The target is a MIP18 family-like domain-containing protein from Candidatus Magasanikbacteria.

Target sequence: MKAMAKEQILDRLKNVMDPEVACDIVTMGLVREVNIRDDGSVHIVYTLTSPMCPLGPQIEQDIRSELLSLGIDRVEIELTFDPPWREPEGLRAMMGLSI

Starting nanobody binder, numbered sequentially along the chain: QVQLQESGGGLVQAGGSLRLSCAASGYTGSINVMGWYRQAPGKEREFVAAITSGGSTNYADSVKGRFTISRDNAKNTVYLQMNSLKPEDTAVYYCAALVVLLTPTLYWGQGTQVTVSS

Predicted complex (target, then binder):
């Protein structure tokens, strides 16, 4: 049951764009964890493509807005760079890009 | 478990058009990336076109201006409109889908034959 809710959350987060790369944060592999707590609150762990990226606050605001549209208004968002971001395996190949 | 079903292949004369479709089942959300690859006899599989759920596209140079990829996110269906077909486009066309939730998973269709006669 929690796995289905987690997928619903991840699917909604595909609406959150990283404007630097014109791609959503889920496809880019920026979402690290989605944890649904016993009290119904949601904990999101995310990363950015580099620590120098200034878009964290905008991405967090967009995450909150999308989850509110699902009726989830208690959201804890945590940014981490450990481990550093890596592009999802297969994404570049699927898009016909080298590497 | 995502399954991909291609349709729309067939025999067409050079200069003609075909429209391929690929419907994905077994997944209720939007698939992150859907695309088309092709393999001619005796050749390696090559990229044709891909589209993200947000609408970003890329095309192989050999098909730019002739092929158009599009998708219907509500149906998890991707389309390839192939115009100005050439004998060199003859191949088995494979649909592919990349699903990225927390980890990526790549799915492939069975392929559909496109044959372009001169």
């Amino acid at each position: 049951m929690k796995a289905m809710a987690k997928e619903q959350i991840l699917d909604r987060l595909k609406n959150v764009m990283d404007p630097e790369v014109a791609c959503d944060i889920v496809t880019m592999g920026l979402v690290r964890e989605v944890n649904i707590r016993d009290d119904g609150s949601v904990h999101i762990v995310y990363t950015l493509t580099s620590p120098m990226c200034p878009l964290g606050p905008q991405i967090e605001q967009d995450i909150r807005s999308e989850l509110l549209s699902l009726g989830i208004d208690r959201v804890e968002i945590e940014l981490t760079f450990d481990p550093p971001w890596r592009e999802p395996e297969g994404l570049r190949a699927m898009m016909g890009l080298s590497i | 478990q995502v399954q991909l079903q291609e349709s729309g292949g067939g025999l067409v004369q050079a200069g003609g058009s075909l429209r391929l479709s690929c419907a994905a089942s077994g997944y209720t959300g939007s698939i992150n990336v859907m695309g088309w690859y092709r393999q001619a006899p005796g050749k390696e599989r090559e990229f044709v076109a891909a589209i993200t759920s947000g609408g970003s596209t890329n095309y192989a140079d050999s098909v730019k201006g002739r092929f158009t990829i599009s998708r219907d996110n509500a149906k998890n269906t991707v389309y390839l409109q192939m115009n100005s077909l050439k004998p060199e486009d003859t191949a088995v066309y494979y649909c592919a889908a990349l699903v990225v939730l927390l980890t990526p998973t790549l799915y492939w269709g069975q392929g559909t034959q496109v044959t372009v006669s001169s």

Every verdict on binding here comes from a prediction, and the structures too are computed rather than measured.

## Trial 1: Positions 52 and 98

The binder's Thr52, in CDR2, rests on target Met95, and its Leu98, in CDR3, lies against target Leu91 and Met94. What follows from mutating Thr52 to Glu and Leu98 to Gln?

Result: The predicted effect is strongly negative, so the starting design remains the reference, the best so far. No reliable binding arrangement emerges. A charge beside methionine may be costly, though the two mutations cannot be separated.

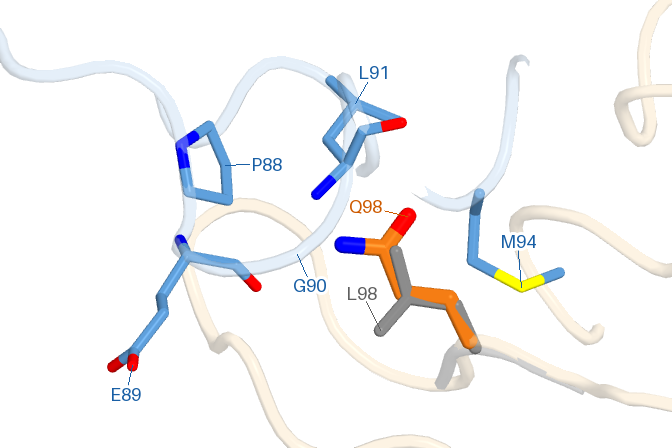
Leu98 to Gln, overlaid on the earlier pose near target Leu91 and Met94, with the old side chain gray, the new one orange and target residues blue. Here and below, any dashes link polar atoms that lie close in one sampled model; the text counts only contacts that most of the models share.

## Trial 2: Positions 32 and 101

What if the binder takes Asn32 to Pro and Leu101 to Glu? Asn32, in CDR1, hydrogen-bonds to target Thr27, while Leu101, in CDR3, leans on target Glu7 and Leu10.

Result: This variant is expected to be a much weaker binder and is dropped. Its placement is uncertain, but proline could distort the loop, and glutamate could be repelled by target Glu7.

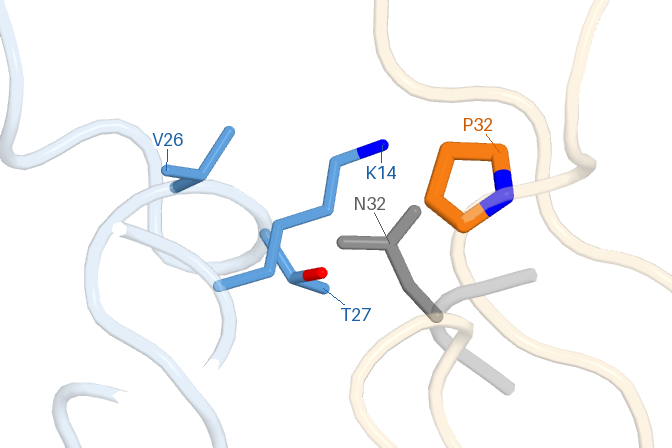
Asn32 to Pro, with target Lys14, Val26 and Thr27.

## Trial 3: Positions 52 and 53

In the binder's CDR2, Thr52 touches target Met95 and Ser53 only grazes target Asp24. How do Thr52 to Ser and Ser53 to Tyr fare together?

Result: The pair comes out behind in the prediction, with no dependable pose, and the reference stands. Serine lacks threonine's methyl group and may offer the methionine less surface, or the tyrosine may crowd its neighbors.

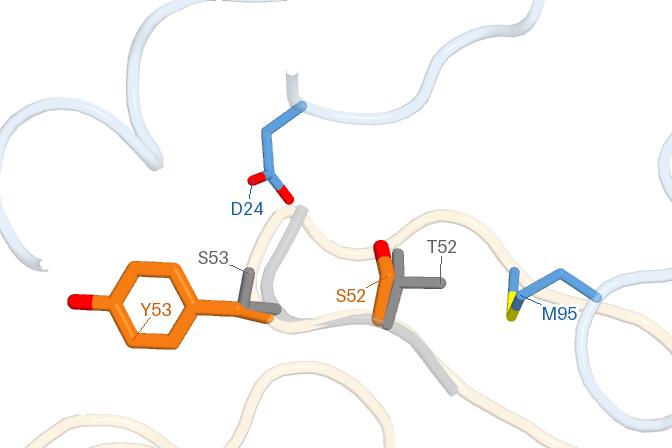
Thr52 to Ser and Ser53 to Tyr, beside target Asp24 and Met95.

## Trial 4: Positions 27 and 29

The binder's CDR1 meets a target helix, where Tyr27 hydrogen-bonds to target Lys14 and Gly29 brushes target Asp11. What comes of Tyr27 to Glu with Gly29 to Arg?

Result: The calculation strongly disfavors the pair, which is set aside. The charges look complementary on paper, and without a trustworthy pose there are no contacts to explain the outcome.

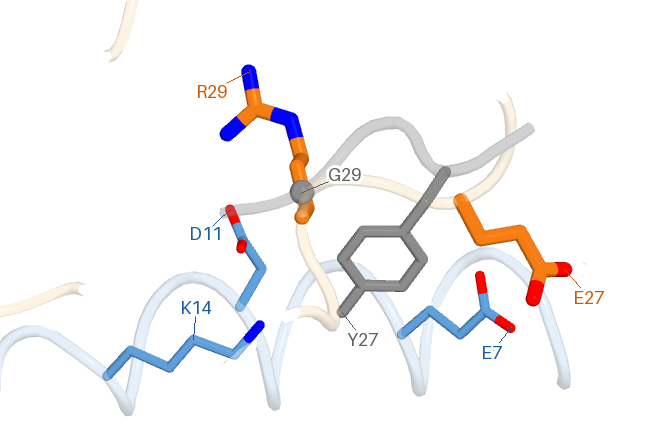
Tyr27 to Glu and Gly29 to Arg, overlaid on the earlier pose near target Glu7, Asp11 and Lys14.

## Trial 5: Positions 30 and 102

Binder Ser30 makes backbone hydrogen bonds with target Asp11 and Lys14, and binder Leu102, in CDR3, nestles against target Leu10 and Val31. What should we expect of Ser30 to Tyr and Leu102 to Val?

Result: They are expected to hurt badly and are not kept. The complex cannot be modelled with confidence. Valine may be too short to reach the hydrophobic patch, or tyrosine too bulky beside the helix.

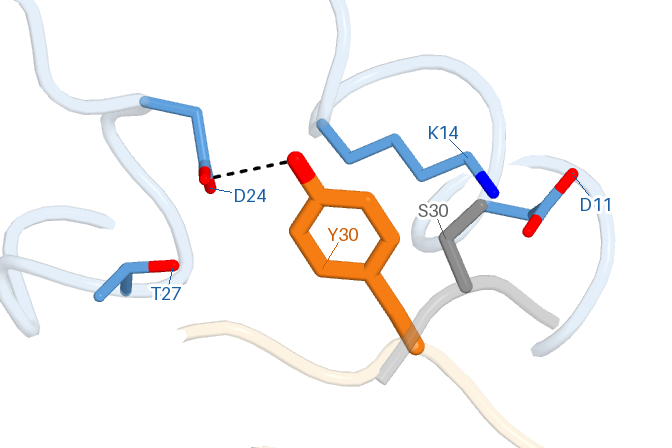
Ser30 to Tyr, with target Asp11, Lys14, Asp24 and Thr27.

## Trial 6: Position 52

Binder Thr52 presents a small, partly polar side chain to target Met95. What does Thr52 to Leu do alone?

Result: The predicted effect is positive, and this design becomes the reference. Leu52 keeps the contact with target Met95 and also reaches target Cys23. The longer nonpolar side chain probably suits these sulfur-containing neighbors well enough to outweigh two lost hydrogen bonds, from binder Tyr37 and Ser56 to the backbone of target Ala93 and Ala22, respectively.

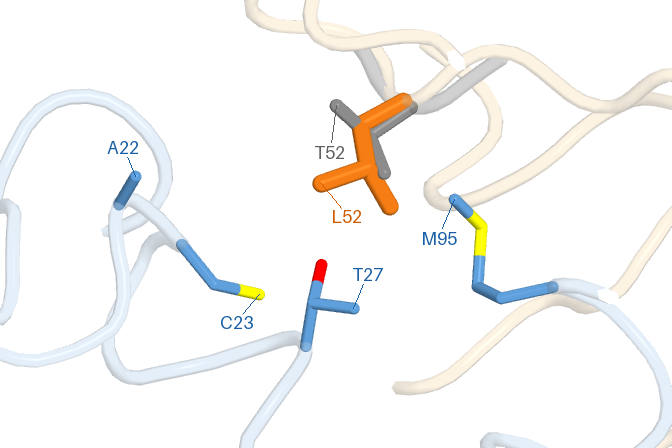
Thr52 to Leu, among target Ala22, Cys23, Thr27 and Met95.

## Trial 7: Positions 32 and 102

Binder Asn32 still hydrogen-bonds to target Thr27, and binder Leu102 sits against target Leu10 and Val31. Where do Asn32 to Ala and Leu102 to Pro leave the design?

Result: It comes out far behind the reference in the prediction and is discarded. No convincing pose is found. Alanine has no side-chain hydrogen bond to offer, and proline may both bend CDR3 and give up hydrophobic contact.

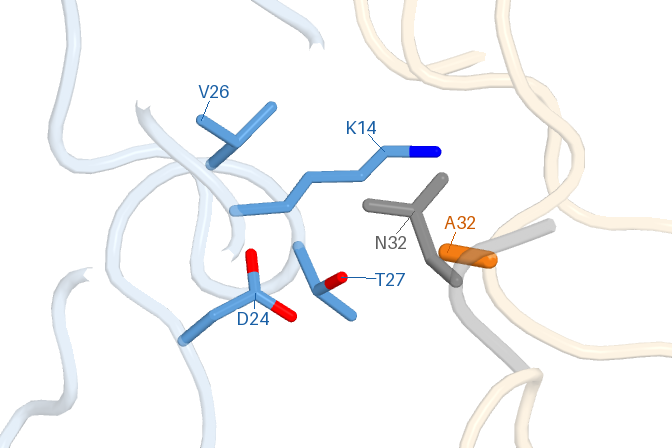
Asn32 to Ala, near target Lys14, Asp24 and Thr27.

## Trial 8: Positions 30 and 32

How does the binder respond to Ser30 to Ala and Asn32 to Asp? The serine has backbone hydrogen bonds with target Asp11 and Lys14, and the asparagine bonds to target Thr27.

Result: A much weaker binder is expected, and the reference is unchanged. The geometry is unresolved, but one plausible cause is repulsion between the new aspartate and target Asp24.

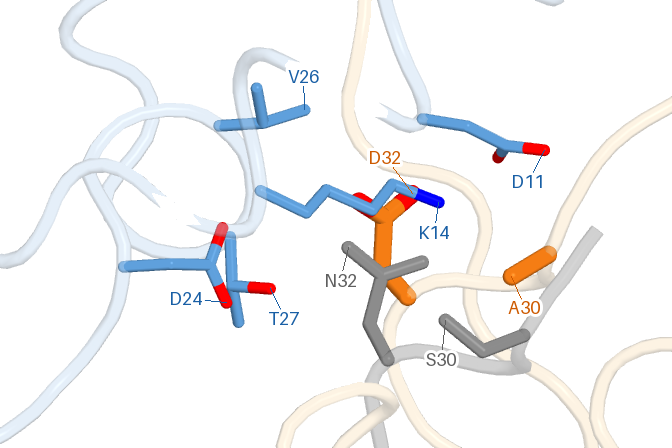
Ser30 to Ala and Asn32 to Asp, with target Asp11, Lys14, Asp24 and Thr27.

## Trial 9: Positions 29 and 101

Binder Gly29 scarcely reaches target Asp11, while binder Leu101 contacts target Glu7 and Leu10. What happens with Gly29 to Tyr and Leu101 to Thr?

Result: The pair is favored by the calculation, and both mutations enter the reference. Tyr29 lies along target Glu7, Gln8 and Asp11, whereas Thr101 only skims target Leu10 and Val26. The ring may help by covering helix surface that glycine leaves open, although neither mutation is tested alone.

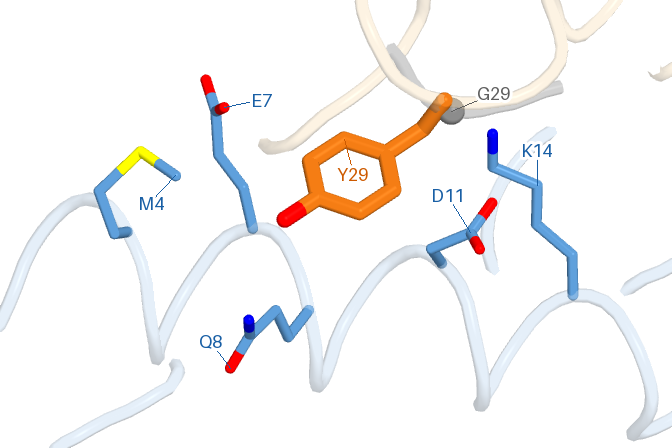
Gly29 to Tyr, alongside target Glu7, Gln8 and Asp11.

## Trial 10: Positions 27 and 98

Binder Tyr27 now has only a glancing contact with target Lys14, and binder Leu98 rests on target Leu91 and Met94. What is the effect of Tyr27 to Leu with Leu98 to Gln?

Result: The variant comes out about level in the prediction, so the reference stays. Leu27 has no lasting target contact, while Gln98 touches target Leu91 and hydrogen-bonds to the backbone of target Thr27. The binder shifts, its Ser30 and Asn32 gaining hydrogen bonds to target Glu7 and Lys14, respectively, as its Tyr29 loses some helix contact. Gains and losses seem to cancel, which casts suspicion on Glu52 in trial 1, although the background differs.

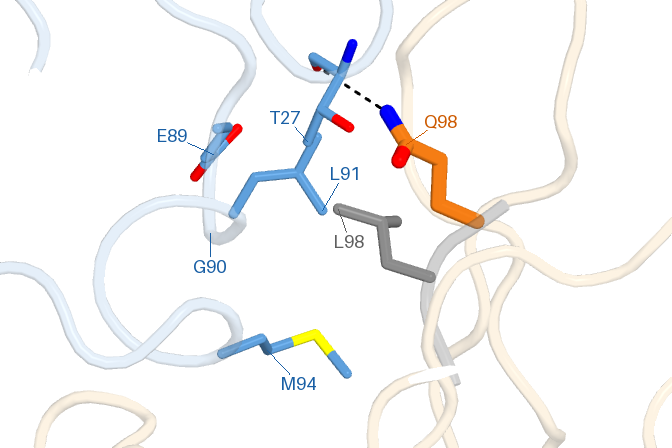
Leu98 to Gln, with target Thr27, Leu91 and Met94.

## Trial 11: Positions 32 and 104

Pro104, in the binder's CDR3, lies against target Pro88 and Glu89, and binder Asn32 bonds to target Thr27. What do Asn32 to Val and Pro104 to Tyr bring?

Result: Their predicted effect is sharply negative, and neither is retained. The binder has no clear placement. Replacing proline may loosen a loop shape that fits the target, and valine removes a polar group from a polar neighborhood.

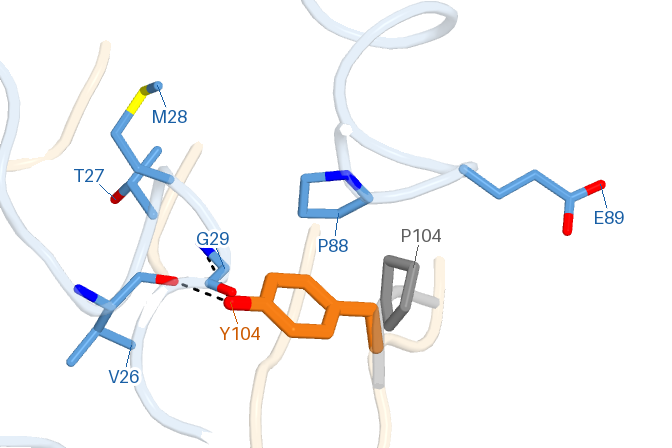
Pro104 to Tyr, near target Thr27, Gly29, Pro88 and Glu89.

## Trial 12: Position 33

Val33, in the binder's CDR1, touches target Met94. What if the only mutation is Val33 to Ala?

Result: The change is expected to hurt, so the reference keeps valine. Ala33 still meets target Met94, but the binder shifts. Its Phe47 and Ala50 gain contact with that methionine, while its Tyr29 leaves target Gln8 and Asp11 and its Ser30 loses a backbone hydrogen bond with target Lys14. The losses along the helix may outweigh the gains.

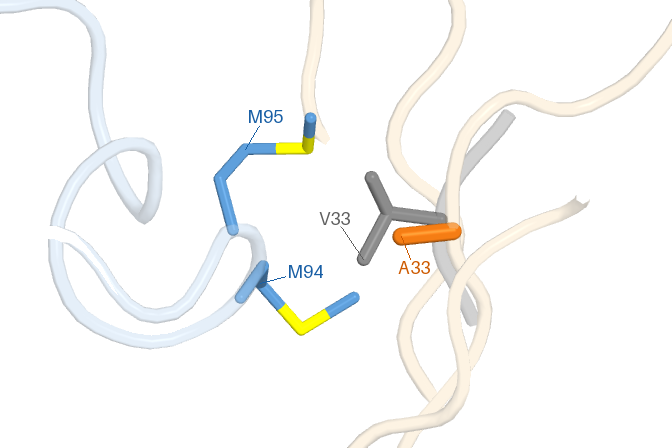
Val33 to Ala, with the old binder overlaid on the new pose beside target Met94 and Met95.

## Trial 13: Positions 33 and 97

Target Met94 contacts binder Val33 and, faintly, binder Ala97 in CDR3. How do Val33 to Asp and Ala97 to Tyr turn out?

Result: They are heavily disfavored by the calculation and left behind. With no reliable structure, we can only suspect that burying a charge against methionine is costly, or that tyrosine lacks room.

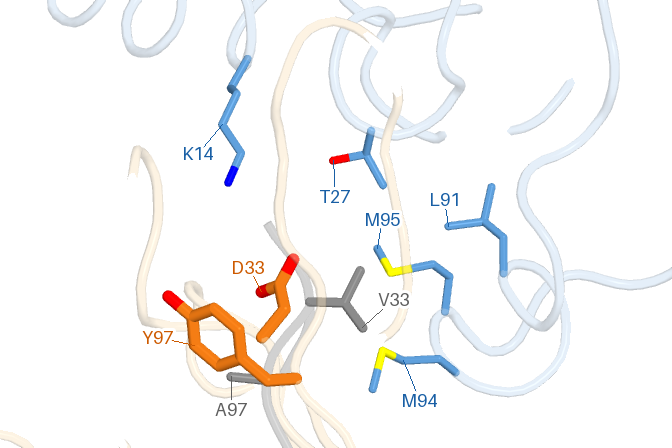
Val33 to Asp and Ala97 to Tyr, with target Leu91, Met94 and Met95.

## Trial 14: Positions 32 and 102

What about Asn32 to Gly and Leu102 to Arg in the binder? The asparagine partners target Thr27, and the leucine covers target Leu10 and Val31.

Result: The variant falls far behind in the prediction, without a settled pose, and the reference holds. Arginine probably suits the hydrophobic patch poorly, and glycine may make CDR1 too flexible.

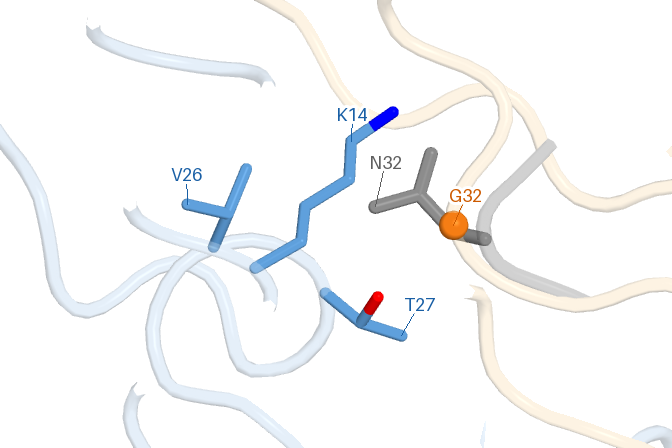
Asn32 to Gly, beside target Lys14, Val26 and Thr27.

## Trial 15: Positions 29 and 52

Binder Tyr29 spans target Glu7, Gln8 and Asp11, and binder Leu52 touches target Cys23 and Met95. What follows from Tyr29 to His and Leu52 to Phe?

Result: This is expected to be a far weaker binder and is not adopted. His29 retains target Glu7 and makes a backbone hydrogen bond with target Lys14. Phe52 meets target Cys23, Thr27 and Leu91, but both it and binder Ala50 lose target Met95. Less coverage of the helix and a disturbed fit around that methionine could each contribute.

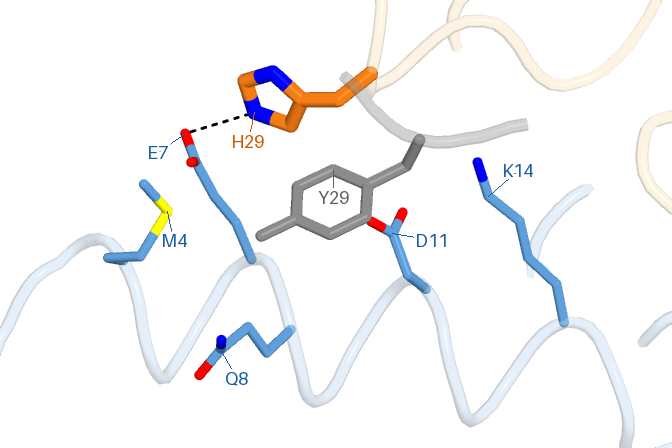
Tyr29 to His, with target Glu7, Gln8, Asp11 and Lys14.

## Trial 16: Positions 29 and 101

Binder Tyr29 lies on target Glu7, Gln8 and Asp11, while binder Thr101 just brushes target Leu10 and Val26. What if Tyr29 to His is paired with Thr101 to Tyr?

Result: The predicted effect is large and negative, leaving the reference in place. No credible pose emerges. Histidine is common to this trial and the previous one, hinting that tyrosine fits position 29 better, but a ring at 101 may also crowd the helix.

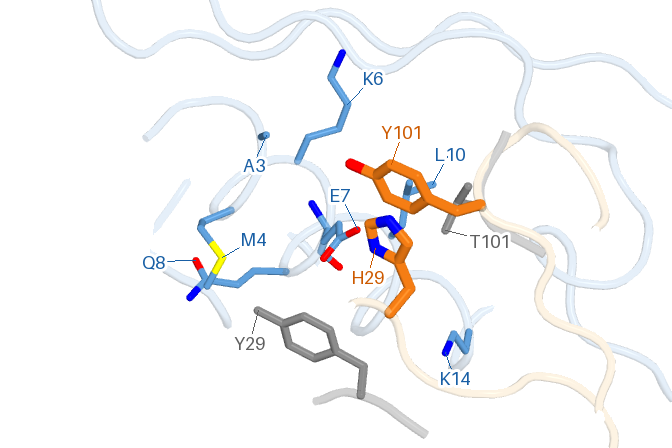
Tyr29 to His and Thr101 to Tyr, overlaid on the earlier pose near target Glu7, Gln8 and Leu10.

## Trial 17: Positions 32 and 33

Binder Asn32 hydrogen-bonds to target Thr27, and its neighbor Val33 rests on target Met94. How does Asn32 to Lys with Val33 to Ala compare?

Result: The pair comes out ahead in the prediction and becomes the reference. Lys32 forms a salt bridge with target Asp24 and lies against target Met95, while Ala33 keeps target Met94. The binder shifts, gaining a hydrogen bond from its Tyr29 to target Asp11, while its Ser30 and Tyr37 lose bonds to target Lys14 and Met94, respectively. Since Ala33 alone is disfavored, lysine probably supplies the gain, perhaps with alanine making room.

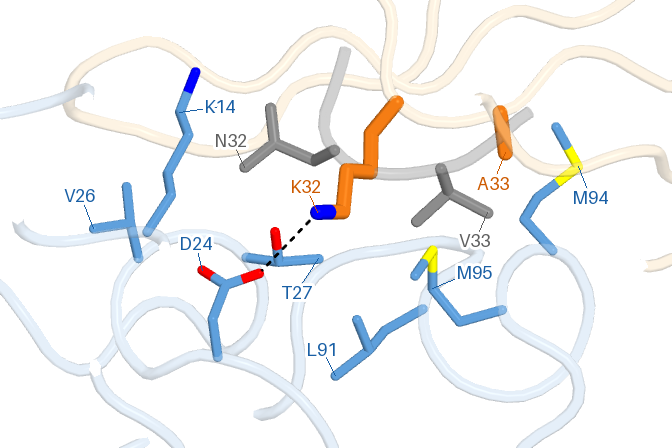
Asn32 to Lys and Val33 to Ala, among target Asp24, Thr27, Met94 and Met95.

## Trial 18: Position 58

Asn58, in the binder's CDR2, hydrogen-bonds to the backbone of target Met94 and touches target Gly96. What does Asn58 to Phe do?

Result: The calculation disfavors it, and asparagine stays. Phe58 lies against target Met95 and Gly96, but its ring cannot make the hydrogen bond, and binder Leu98 loses contact with target Met94. An exposed stretch of backbone seems better served by a polar partner.

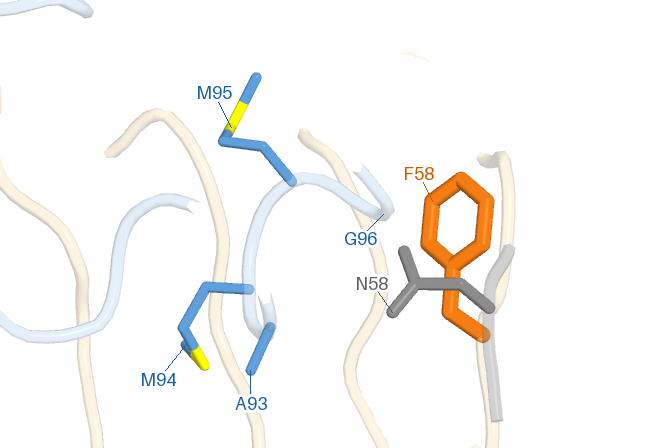
Asn58 to Phe, beside target Met94, Met95 and Gly96.

## What the predictions favor

The best design overall comes from trial 17 and is expected to be a much stronger binder than the start, with a confidently modelled interface. It carries Gly29 to Tyr, Asn32 to Lys, Val33 to Ala, Thr52 to Leu and Leu101 to Thr.

Final sequence: QVQLQESGGGLVQAGGSLRLSCAASGYTYSIKAMGWYRQAPGKEREFVAAILSGGSTNYADSVKGRFTISRDNAKNTVYLQMNSLKPEDTAVYYCAALVVTLTPTLYWGQGTQVTVSS

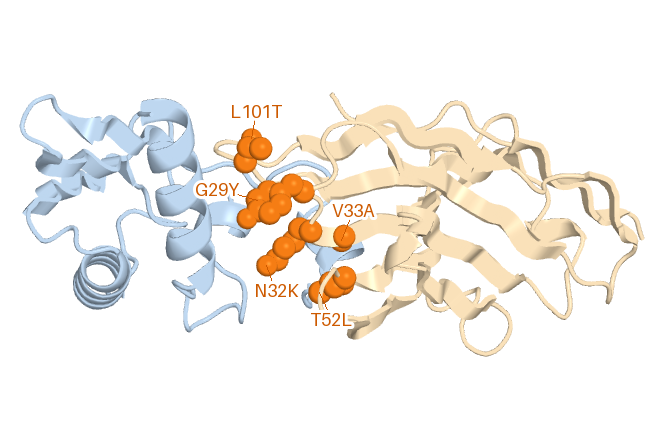
The whole final complex, with the target pale blue, the binder pale orange and side chains that differ from the start as orange spheres.

The predictions favor a largely nonpolar cradle for target Met94 and Met95, built from binder Ala33, Ala50, Leu52, Leu98 and Leu106 and the framework residues Tyr37 and Phe47. Leucine at 52 is the one gain shown by a lone mutation. A second hydrophobic contact joins binder Leu102 to target Leu10 and Val31, while binder Val100 and Pro104 flank target Thr27.

Around these patches, the calculation favors well-matched polar groups on the binder: lysine at 32 for target Asp24, asparagine at 58 for the backbone of target Met94, and tyrosine at 29 for target Asp11. The lysine is favored in company with Ala33, and the tyrosine with Thr101.

The predictions argue against acidic residues at binder positions 32, 33, 52 and 101, phenylalanine at 52 or 58, histidine at 29, alanine at 33 on its own, and the tested replacements of Leu102 and Pro104. Most of these cautions rest on paired mutations, so the blame on any one residue is an inference.